# Side-chain edits at a nanobody interface with a GCN5 acetyltransferase

A loop arginine, contacted from several sides by the starting nanobody, was the most distinctive residue of this site. The target was N-acetyltransferase GCN5 from Methylobacterium oxalidis, possibly a single domain of it. All structures and effects on binding were computed, and none was measured.

Target sequence: MSTRSTTSIRRARETDAPALSAVFDAAWREAYRGIIPGIALERLISQRDGRWWRGALRRGRPIAVVETPAGVVGYAAYGRARSGALKAEGEIDELYLAPEYQGLGLGRRLFRAVRNDLGDHGLPRVGVWSLEENERAATFYEGLGGIAGPRTLDRIAGVRLAKVGYLFR

Starting nanobody: QVQLQESGGGLVQAGGSLRLSCAASGTDFDFGRMGWYRQAPGKERELVAGILSSGSTNYADSVKSRFTISRDNAKNTVYLQMNSLKPEDTAVYYCAASNFGFQGDDYWGQGTQVTVSS

The predicted pose of the binder on its target:
């Protein structure tokens, strides 16, 4: 069995933009259908075309990808904390897998790799915001040892949605 | 189409003040997070200040106590009051906005130059 049959986690590069766009599109539709109104959801998804993804990669906030023989099937965007509501040095802004690759332990591997990278850069405590109605995310982060902390009501895509912050020490 | 428009940049002497504004248009969405980034020549773009729709703020260490971020949620507008400016604050300042909690910044302005002379 060749090593190309295994999964790996690496830093994204600009050539990953089409794959990142595809993962984002699929994961967002699956995660937020029924939470974000459909017209608004599709508008938000359409804002992140391939050009947007190339721009995001050039702007330099780290993105890690999950790569398989079938290609890139997941990603996380992370870095120094950008919100003050969590008492953390690092923050994971996004963590998504293509729907058909969920439930296989890849999310946990991606999360751990990101935590290791943040820790290596002096950002050991990590915060993550998630929508309160996203029960799969809640199960995922609590299963990783996240402690639910602050809750806030915020407006996303024209609706008021509750968010919960998870802290990882 | 969503547009972020910065204003208020310019040339100022060290010790002076500027107030940057950034207004969003072209959307019926409120943003969960708005903020300011800056990029000096030869340096990486860095977060200056961020603010959630709840009012919670975050600042880079280099600007704490000198800069104040605020927002008007009804107008989708964010402000950066910059006091006690130093030559090191010279940069292009970019406004950014995102759907907070699970995303990086989705929208970016074109930037406004701030130049602080000694």
């Amino acid at each position: 069995m060749s090593t190309r049959s295994t999964t790996s986690i690496r830093r994204a590069r600009e050539t990953d933009a089409p794959a990142l766009s595809a993962v984002f599109d699929a994961a967002w539709r699956e995660a937020y259908r029924g939470i974000i109104p459909g017209i608004a959801l599709e508008r938000l998804i359409s804002q992140r075309d391939g050009r947007w993804w190339r721009g995001a990669l050039r702007r330099g906030r780290p993105i890690a990808v999950v790569e398989t023989p079938a290609g890139v099937v997941g990603y996380a965007a992370y870095g120094r904390a950008r919100s003050g509501a969590l008492k953390a040095e690092g923050e994971i802004d996004e963590l998504y897998l293509a729907p058909e690759y969920q439930g296989l332990g890849l999310g946990r591997r991606l999360f751990r790799a990101v935590r290791n990278d943040l820790g290596d850069h002096g950002l050991p405590r990590v915060g993550v915001w998630s929508l309160e109605e996203n029960e799969r995310a809640a199960t995922f982060y609590e299963g990783l040892g996240g402690i639910a902390g602050p809750r806030t009501l915020d407006r996303i895509a024209g609706v008021r949605l509750a968010k919960v912050g998870y802290l990882f020490r | 189409q969503v547009q972020l428009q910065e204003s208020g940049g310019g040339l100022v002497q060290a010790g002076g003040s500027l107030r940057l504004s950034c207004a969003a248009s072209g959307t019926d969405f409120d943003f969960g997070r708005m903020g300011w980034y800056r990029q000096a020549p030869g340096k990486e773009r860095e977060l200056v200040a961020g603010i959630l729709s709840s009012g919670s703020t975050n600042y880079a260490d280099s600007v704490k106590s000198r800069f104040t971020i605020s927002r008007d949620n009804a107008k989708n507008t964010v402000y950066l009051q910059m006091n006690s400016l130093k030559p090191e604050d010279t940069a292009v300042y970019y406004c950014a906005a995102s759907n907070f909690g699970f995303q990086g910044d989705d929208y970016w302005g074109q930037g406004t130059q701030v130049t602080v002379s000694s």

Numbering is sequential along each chain. The arginine, target Arg82, met the binder's framework and its CDR1, CDR2 and CDR3 loops. CDR3 also reached target Trp28, Tyr32 and Glu94. Each variant was built on and compared with the baseline, the best design up to that point.

## 1. Phe100→Leu, Phe102→Ile and Gln103→Ser

This CDR3 variant was predicted to engage the target more strongly than the starting design. Phe100 had only grazed the target, whereas Leu100 packed against its Trp28 and Ile156. Ile102 kept target Tyr32 and Leu131, exchanging Trp28 for Trp129, Ser130 and Lys163. Ser103 lost target Trp28 but retained the Glu94 contact and a backbone hydrogen bond to Arg82. Smaller side chains may have seated the loop better, though their contributions were inseparable. The variant became the baseline.

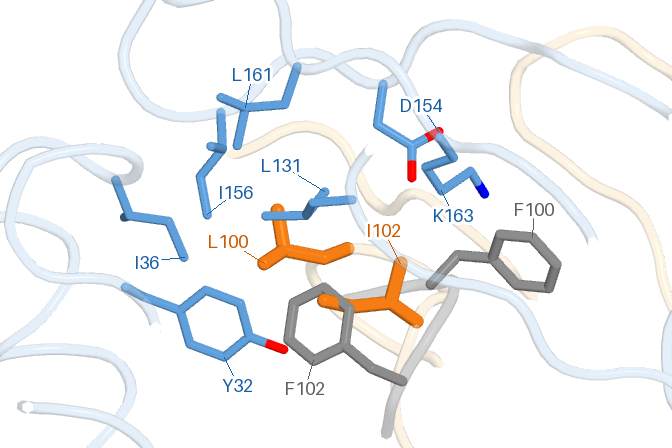
Phe100→Leu and Phe102→Ile, with old side chains gray, new ones orange and target residues, including Tyr32, Leu131 and Ile156, blue. Only one of the repeated predictions is pictured each time, with dashes for its possible hydrogen bonds; some don't hold up in repeat predictions, and the text doesn't count them.

## 2. Ser103→Asp

Ser103→Asp was examined in CDR3, and predicted binding was greatly diminished. Serine had rested against target Glu94, its backbone bonded to Arg82; with aspartate, no reliable pose emerged. A carboxylate beside the glutamate was probably repelled. The edit was discarded.

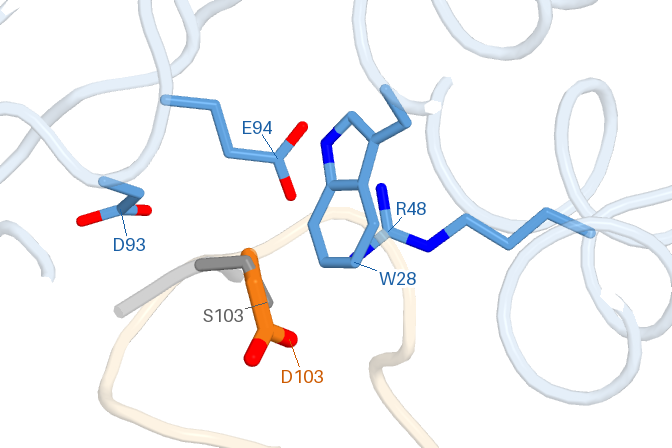
Ser103→Asp laid onto the earlier pose, near target Trp28, Asp93 and Glu94.

## 3. Phe29→Gly and Gly32→Ser

In our computational screen, these CDR1 edits were predicted to strengthen binding. Gly29 gave up the phenylalanine's packing against target Arg43, Ile156 and Ala157. Ser32 hydrogen-bonded to target Asp154, which glycine had only brushed, and to Lys163. A hydroxyl can both donate and accept, plausibly suiting this charged pair, but neither edit was tested alone. Binder Leu100 also traded target Trp28 for Asp154 and Leu161. Both edits were carried forward.

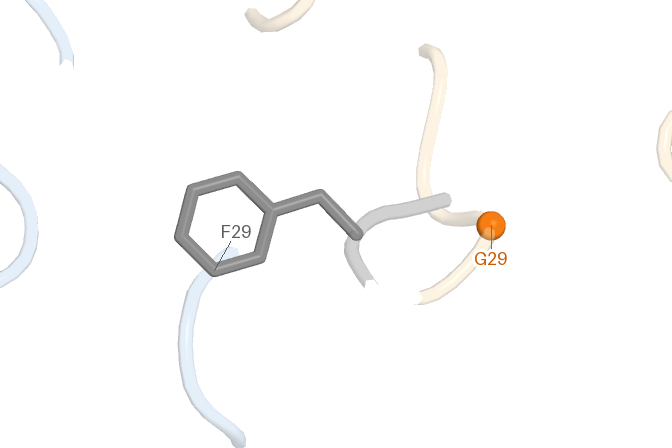
Phe29→Gly, with the old binder laid onto the new pose and no target residue close enough to draw.

## 4. Arg33→Tyr

The Arg33→Tyr variant was predicted to engage the target more strongly than the baseline. This CDR1 arginine had pressed against target Arg82, bringing like charges together. Tyrosine kept the packing and presumably relieved the repulsion; aromatic rings also pair well with arginine. Binder Tyr37 gained a hydrogen bond to target Arg61. The edit was retained.

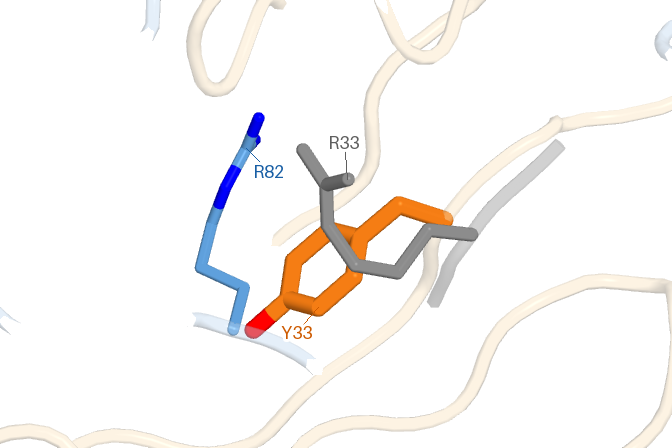
Arg33→Tyr beside target Arg82.

## 5. Asp105→Ala

With Asp105→Ala in CDR3, predicted binding was essentially unaffected. The salt bridge to target Arg82 disappeared, leaving only glancing contacts. Binder Ser98 lost its hydrogen bond to that arginine, while the Gly101 backbone gained one. The bridge appeared dispensable, perhaps because Arg82 had other partners. The baseline stood.

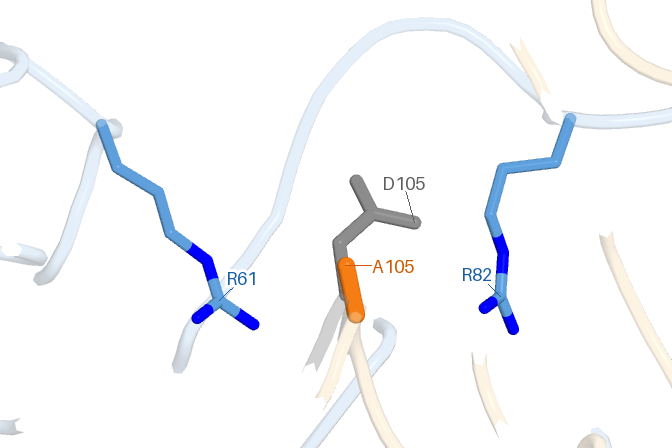
Asp105→Ala near target Arg61 and Arg82.

## 6. Asp30→Tyr, Tyr33→Gln and Ser103→Tyr

These edits in CDR1 and CDR3 were predicted to weaken binding. Their own contacts changed little: position 30 still skimmed target Arg155, Gln33 still met Arg82, and Tyr103 kept serine's partners, Trp28, Glu94 and Arg82. Binder Ile102 lost target Trp28 but gained Lys163. The contacts did not clearly explain the decline, and the edits were dropped.

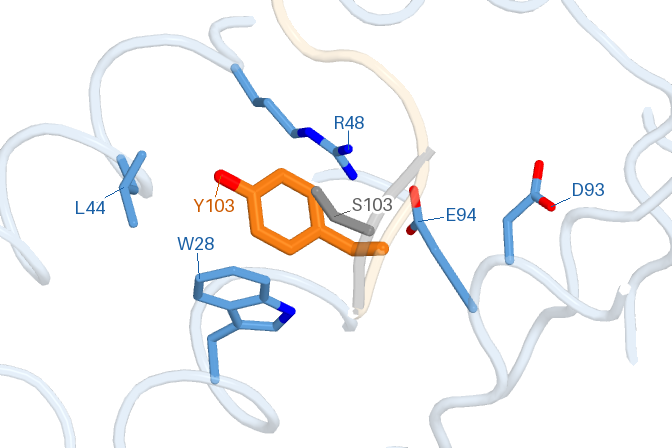
Ser103→Tyr among target Trp28, Arg48 and Glu94.

## 7. Ser98→Trp and Ile102→Asn

This CDR3 variant was predicted to engage the target far less strongly than the baseline, and its pose was uncertain. Ser98 had hydrogen-bonded to target Arg82, and Ile102 had packed against Trp28, Tyr32, Trp129, Ser130 and Leu131. Either tryptophan's bulk or a polar amide in this largely hydrophobic pocket could have been responsible. Neither edit was kept.

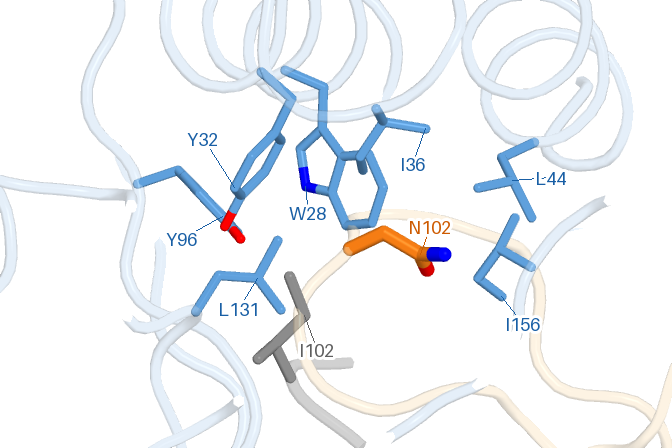
Ile102→Asn laid onto the earlier pose, near target Trp28, Tyr32 and Leu131.

## 8. Leu100→Phe

Restoring phenylalanine at this CDR3 position sharply diminished predicted binding. Leucine had packed against target Asp154, Ile156 and Leu161, whereas the variant could not be placed with confidence. The starting design had accommodated Phe100, so the ring may have become a poor fit only after the other edits. Leucine was retained.

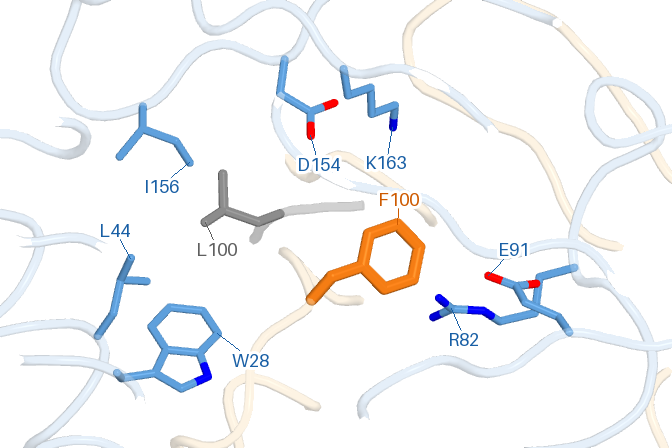
Leu100→Phe laid onto the earlier pose, near target Asp154, Ile156 and Lys163.

## 9. Leu100→Thr

In the screen, Leu100→Thr was predicted to weaken binding severely. Packing against target Asp154, Ile156 and Leu161 gave way to a backbone hydrogen bond to Lys163, and binder Gly101 lost its bond to Asp154. Threonine was probably too short and polar to replace leucine. The baseline was unchanged.

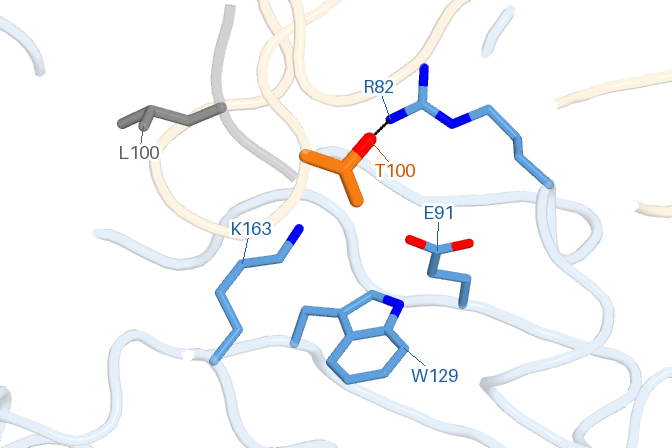
Leu100→Thr, with the old binder laid onto the new pose, near target Arg82, Trp129 and Lys163.

## 10. Gly50→Thr, Ser98→Gly and Ser103→Leu

This CDR2 and CDR3 variant was predicted to bind far less strongly than the baseline, with no dependable pose. All the replaced residues had adjoined target Arg82: Gly50 loosely, Ser98 and Ser103 through hydrogen bonds. Crowding at 50 or 103, or loss of the Ser98 hydroxyl, might have contributed. The edits were set aside.

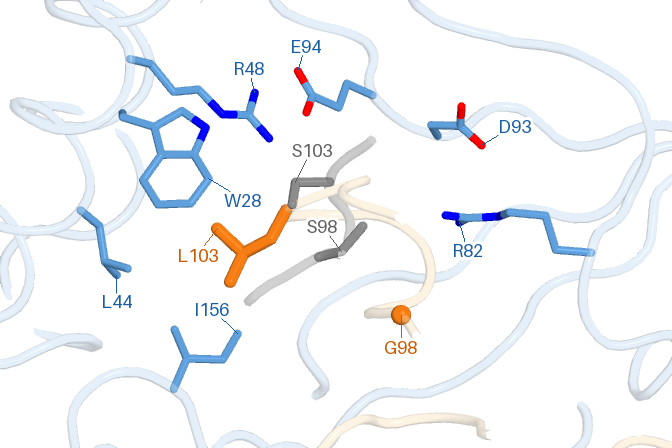
Ser103→Leu and Ser98→Gly near target Trp28, Arg82 and Glu94.

## 11. Leu52→Asp

Leu52→Asp was examined in CDR2, and predicted binding was enhanced. Leucine had only packed against target Ser83; aspartate preserved that contact and added a hydrogen bond, probably a better match for a polar loop residue. Binder Trp108 also gained packing against target Trp52 and Ala56. The variant became the baseline.

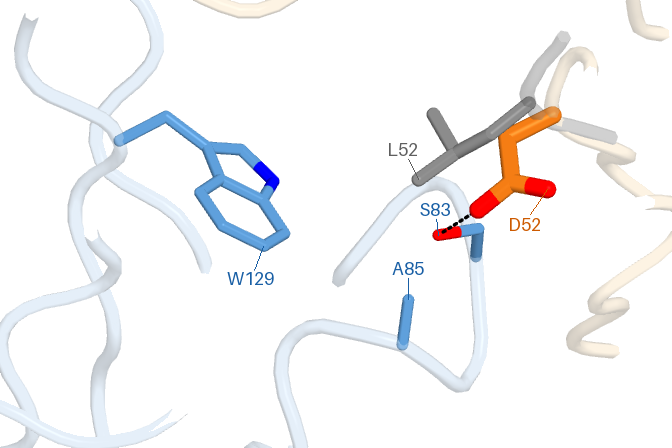
Leu52→Asp near target Ser83, Ala85 and Trp129.

## 12. Gly50→Glu and Leu100→Tyr

These CDR2 and CDR3 edits were predicted to weaken binding greatly, and no credible pose was obtained. Gly50 had lain at the edge of target Arg82, and Leu100 against Asp154. Tyrosine may have fitted poorly, as phenylalanine apparently had, but a contribution from glutamate could not be excluded. Both were discarded.

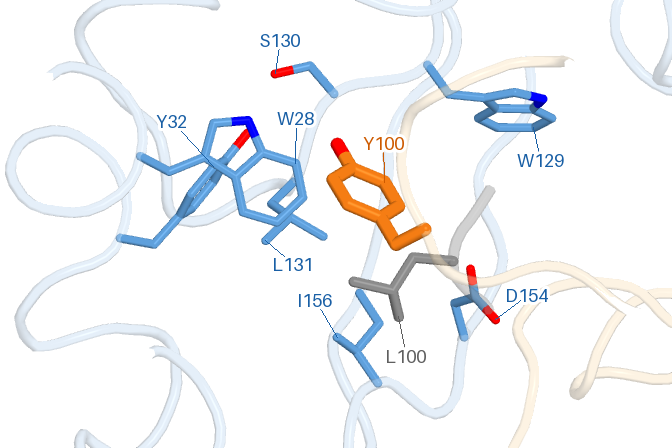
Leu100→Tyr near target Trp28, Trp129, Asp154 and Ile156.

## 13. Gly104→Thr

The Gly104→Thr variant was predicted to engage the target about as strongly as the baseline. This CDR3 residue kept its backbone hydrogen bond to target Glu94, added packing against Asp93 and Glu94, and hydrogen-bonded to Asp93. Lost contacts, from binder Ile102 to target Lys163 and binder Ser103 to target Glu94, may have offset those gains. Glycine was kept.

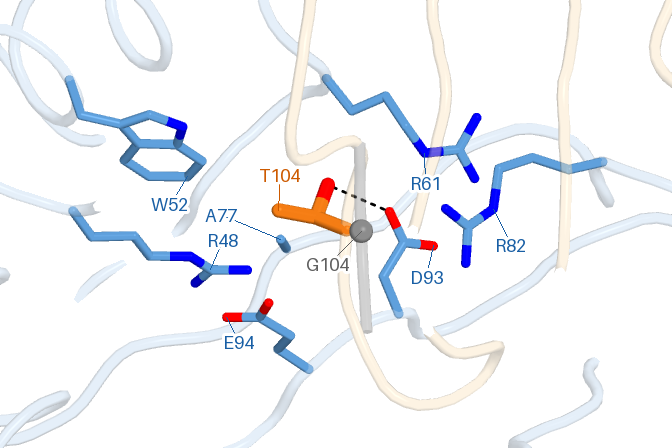
Gly104→Thr near target Arg82, Asp93 and Glu94.

## 14. Asn58→Trp, Gly101→Lys and Ile102→Asp

With these CDR2 and CDR3 edits, predicted binding fell steeply. The binder adopted a different pose, with Trp58 meeting target Ile39 and Arg43 where asparagine had met Ala81 and Ser83. Lys101 and Asp102 made no stable contact, forfeiting the backbone bonds to target Arg82 and Asp154 and the pocket packing. New charges at the CDR3 tip may have dislodged it, although no edit was isolated. None was retained.

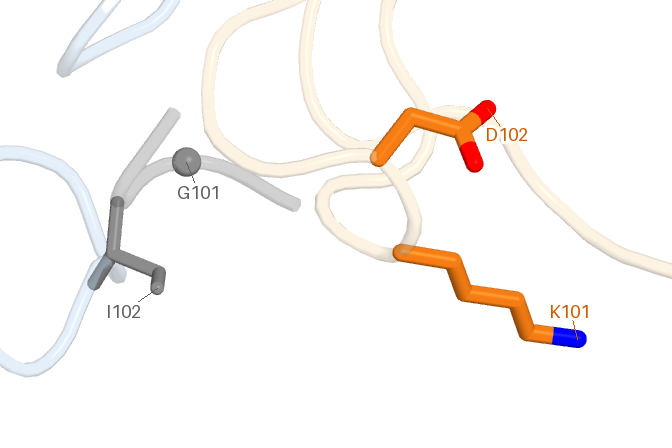
Ile102→Asp and Gly101→Lys, with the old binder laid onto the new pose and no target residue close enough to draw.

## 15. Tyr33→Arg and Ile102→Asp

In the screen, this pair was predicted to weaken binding substantially. In CDR1, Arg33 formed a salt bridge with target Glu91 but lay close to the positive Arg82 and Lys163. In CDR3, Asp102 replaced all of isoleucine's packing with a hydrogen bond to target Tyr32. Repulsion and lost hydrophobic contact probably both contributed. The baseline stood.

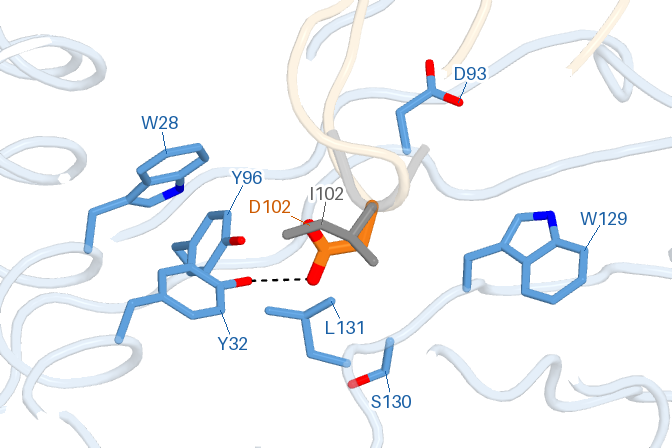
Ile102→Asp among target Trp28, Tyr32, Trp129 and Leu131.

## 16. Gly50→Lys

The Gly50→Lys variant was predicted to engage the target less strongly than the baseline. This CDR2 lysine packed against target Arg82, which glycine had scarcely reached, while binder Tyr37 and Leu47 lost contact with target Arg61 and Arg80. Added bulk, here positively charged, may have shifted the framework. The edit was dropped.

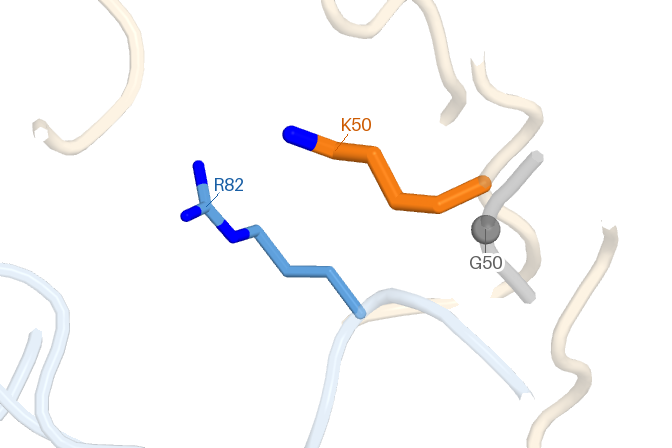
Gly50→Lys beside target Arg82.

## 17. Tyr59→Phe, Gly104→Arg and Asp106→Phe

These CDR2 and CDR3 edits greatly diminished predicted binding and left the pose unresolved. Tyr59 had been marginal to target Arg80, and the Gly104 backbone had bonded to Glu94. Asp106 had formed a salt bridge with target Arg48 and a backbone bond to Trp52. Loss of that bridge or crowding by Arg104 were plausible, untested causes. The edits were not kept.

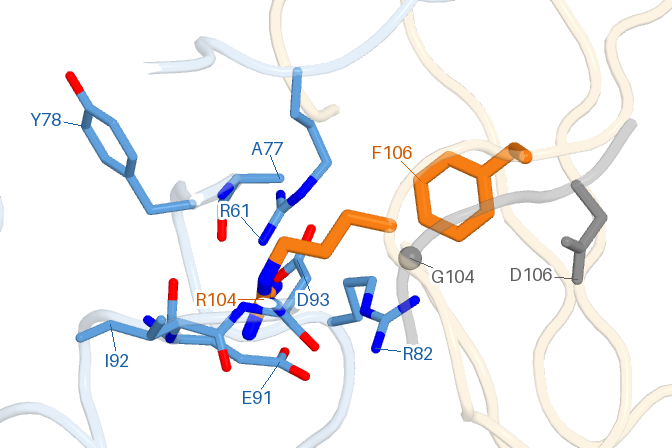
Gly104→Arg and Asp106→Phe laid onto the earlier pose, near target Arg61, Arg82, Asp93 and Glu94.

## 18. Tyr33→Trp

Tyr33→Trp was predicted to leave binding about unchanged. In CDR1, tryptophan packed against target Arg82 as tyrosine had and added a hydrogen bond to its backbone, while binder Trp108 lost target Trp52. Either neutral aromatic ring appeared adequate. Tyrosine was retained.

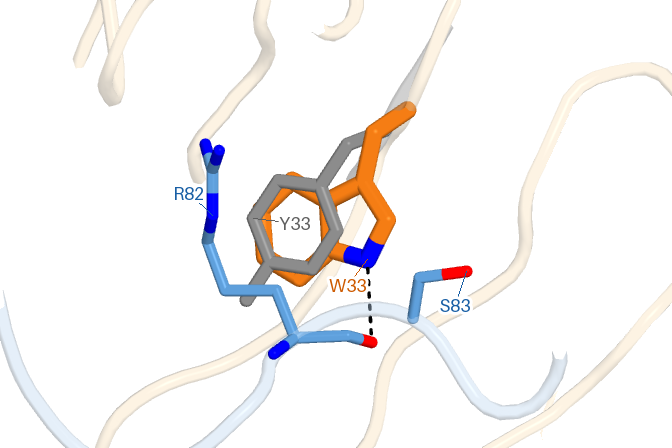
Tyr33→Trp near target Arg82 and Ser83.

## Final design

Variant 11 was the best overall, combining Phe29→Gly, Gly32→Ser, Arg33→Tyr, Leu52→Asp, Phe100→Leu, Phe102→Ile and Gln103→Ser. It had a confidently modelled interface and was predicted to bind far more strongly than the starting design.

Final sequence: QVQLQESGGGLVQAGGSLRLSCAASGTDGDFSYMGWYRQAPGKERELVAGIDSSGSTNYADSVKSRFTISRDNAKNTVYLQMNSLKPEDTAVYYCAASNLGISGDDYWGQGTQVTVSS

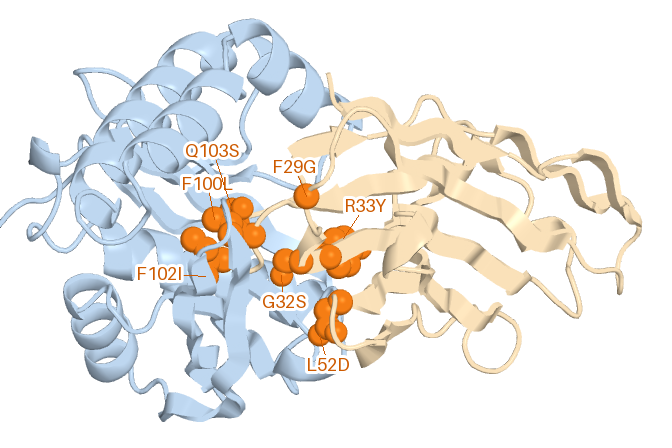
The final complex, with the target pale blue, the binder pale orange and side chains differing from the start as orange spheres.

## What the predictions favored

The predictions favored a compact CDR3 with aliphatic anchors. Binder position 100 preferred leucine to phenylalanine or threonine. Isoleucine at 102 suited the pocket around target Trp28, Tyr32, Trp129 and Leu131; polar replacements fared badly, though always alongside other edits. Position 103, beside target Glu94, favored a small neutral residue and disfavored aspartate.

Around target Arg82, the predictions favored a neutral aromatic at binder position 33 and glycine at 50, with positive charge best avoided at both. Short polar side chains supplied hydrogen bonds, from binder Asp52 to target Ser83 and from binder Ser32 to target Asp154 and Lys163, although Ser32 was never isolated. Binder Asp106 paired with target Arg48, but its importance was not tested alone. Binder positions 104 and 105 tolerated threonine and alanine, respectively, without predicted gain.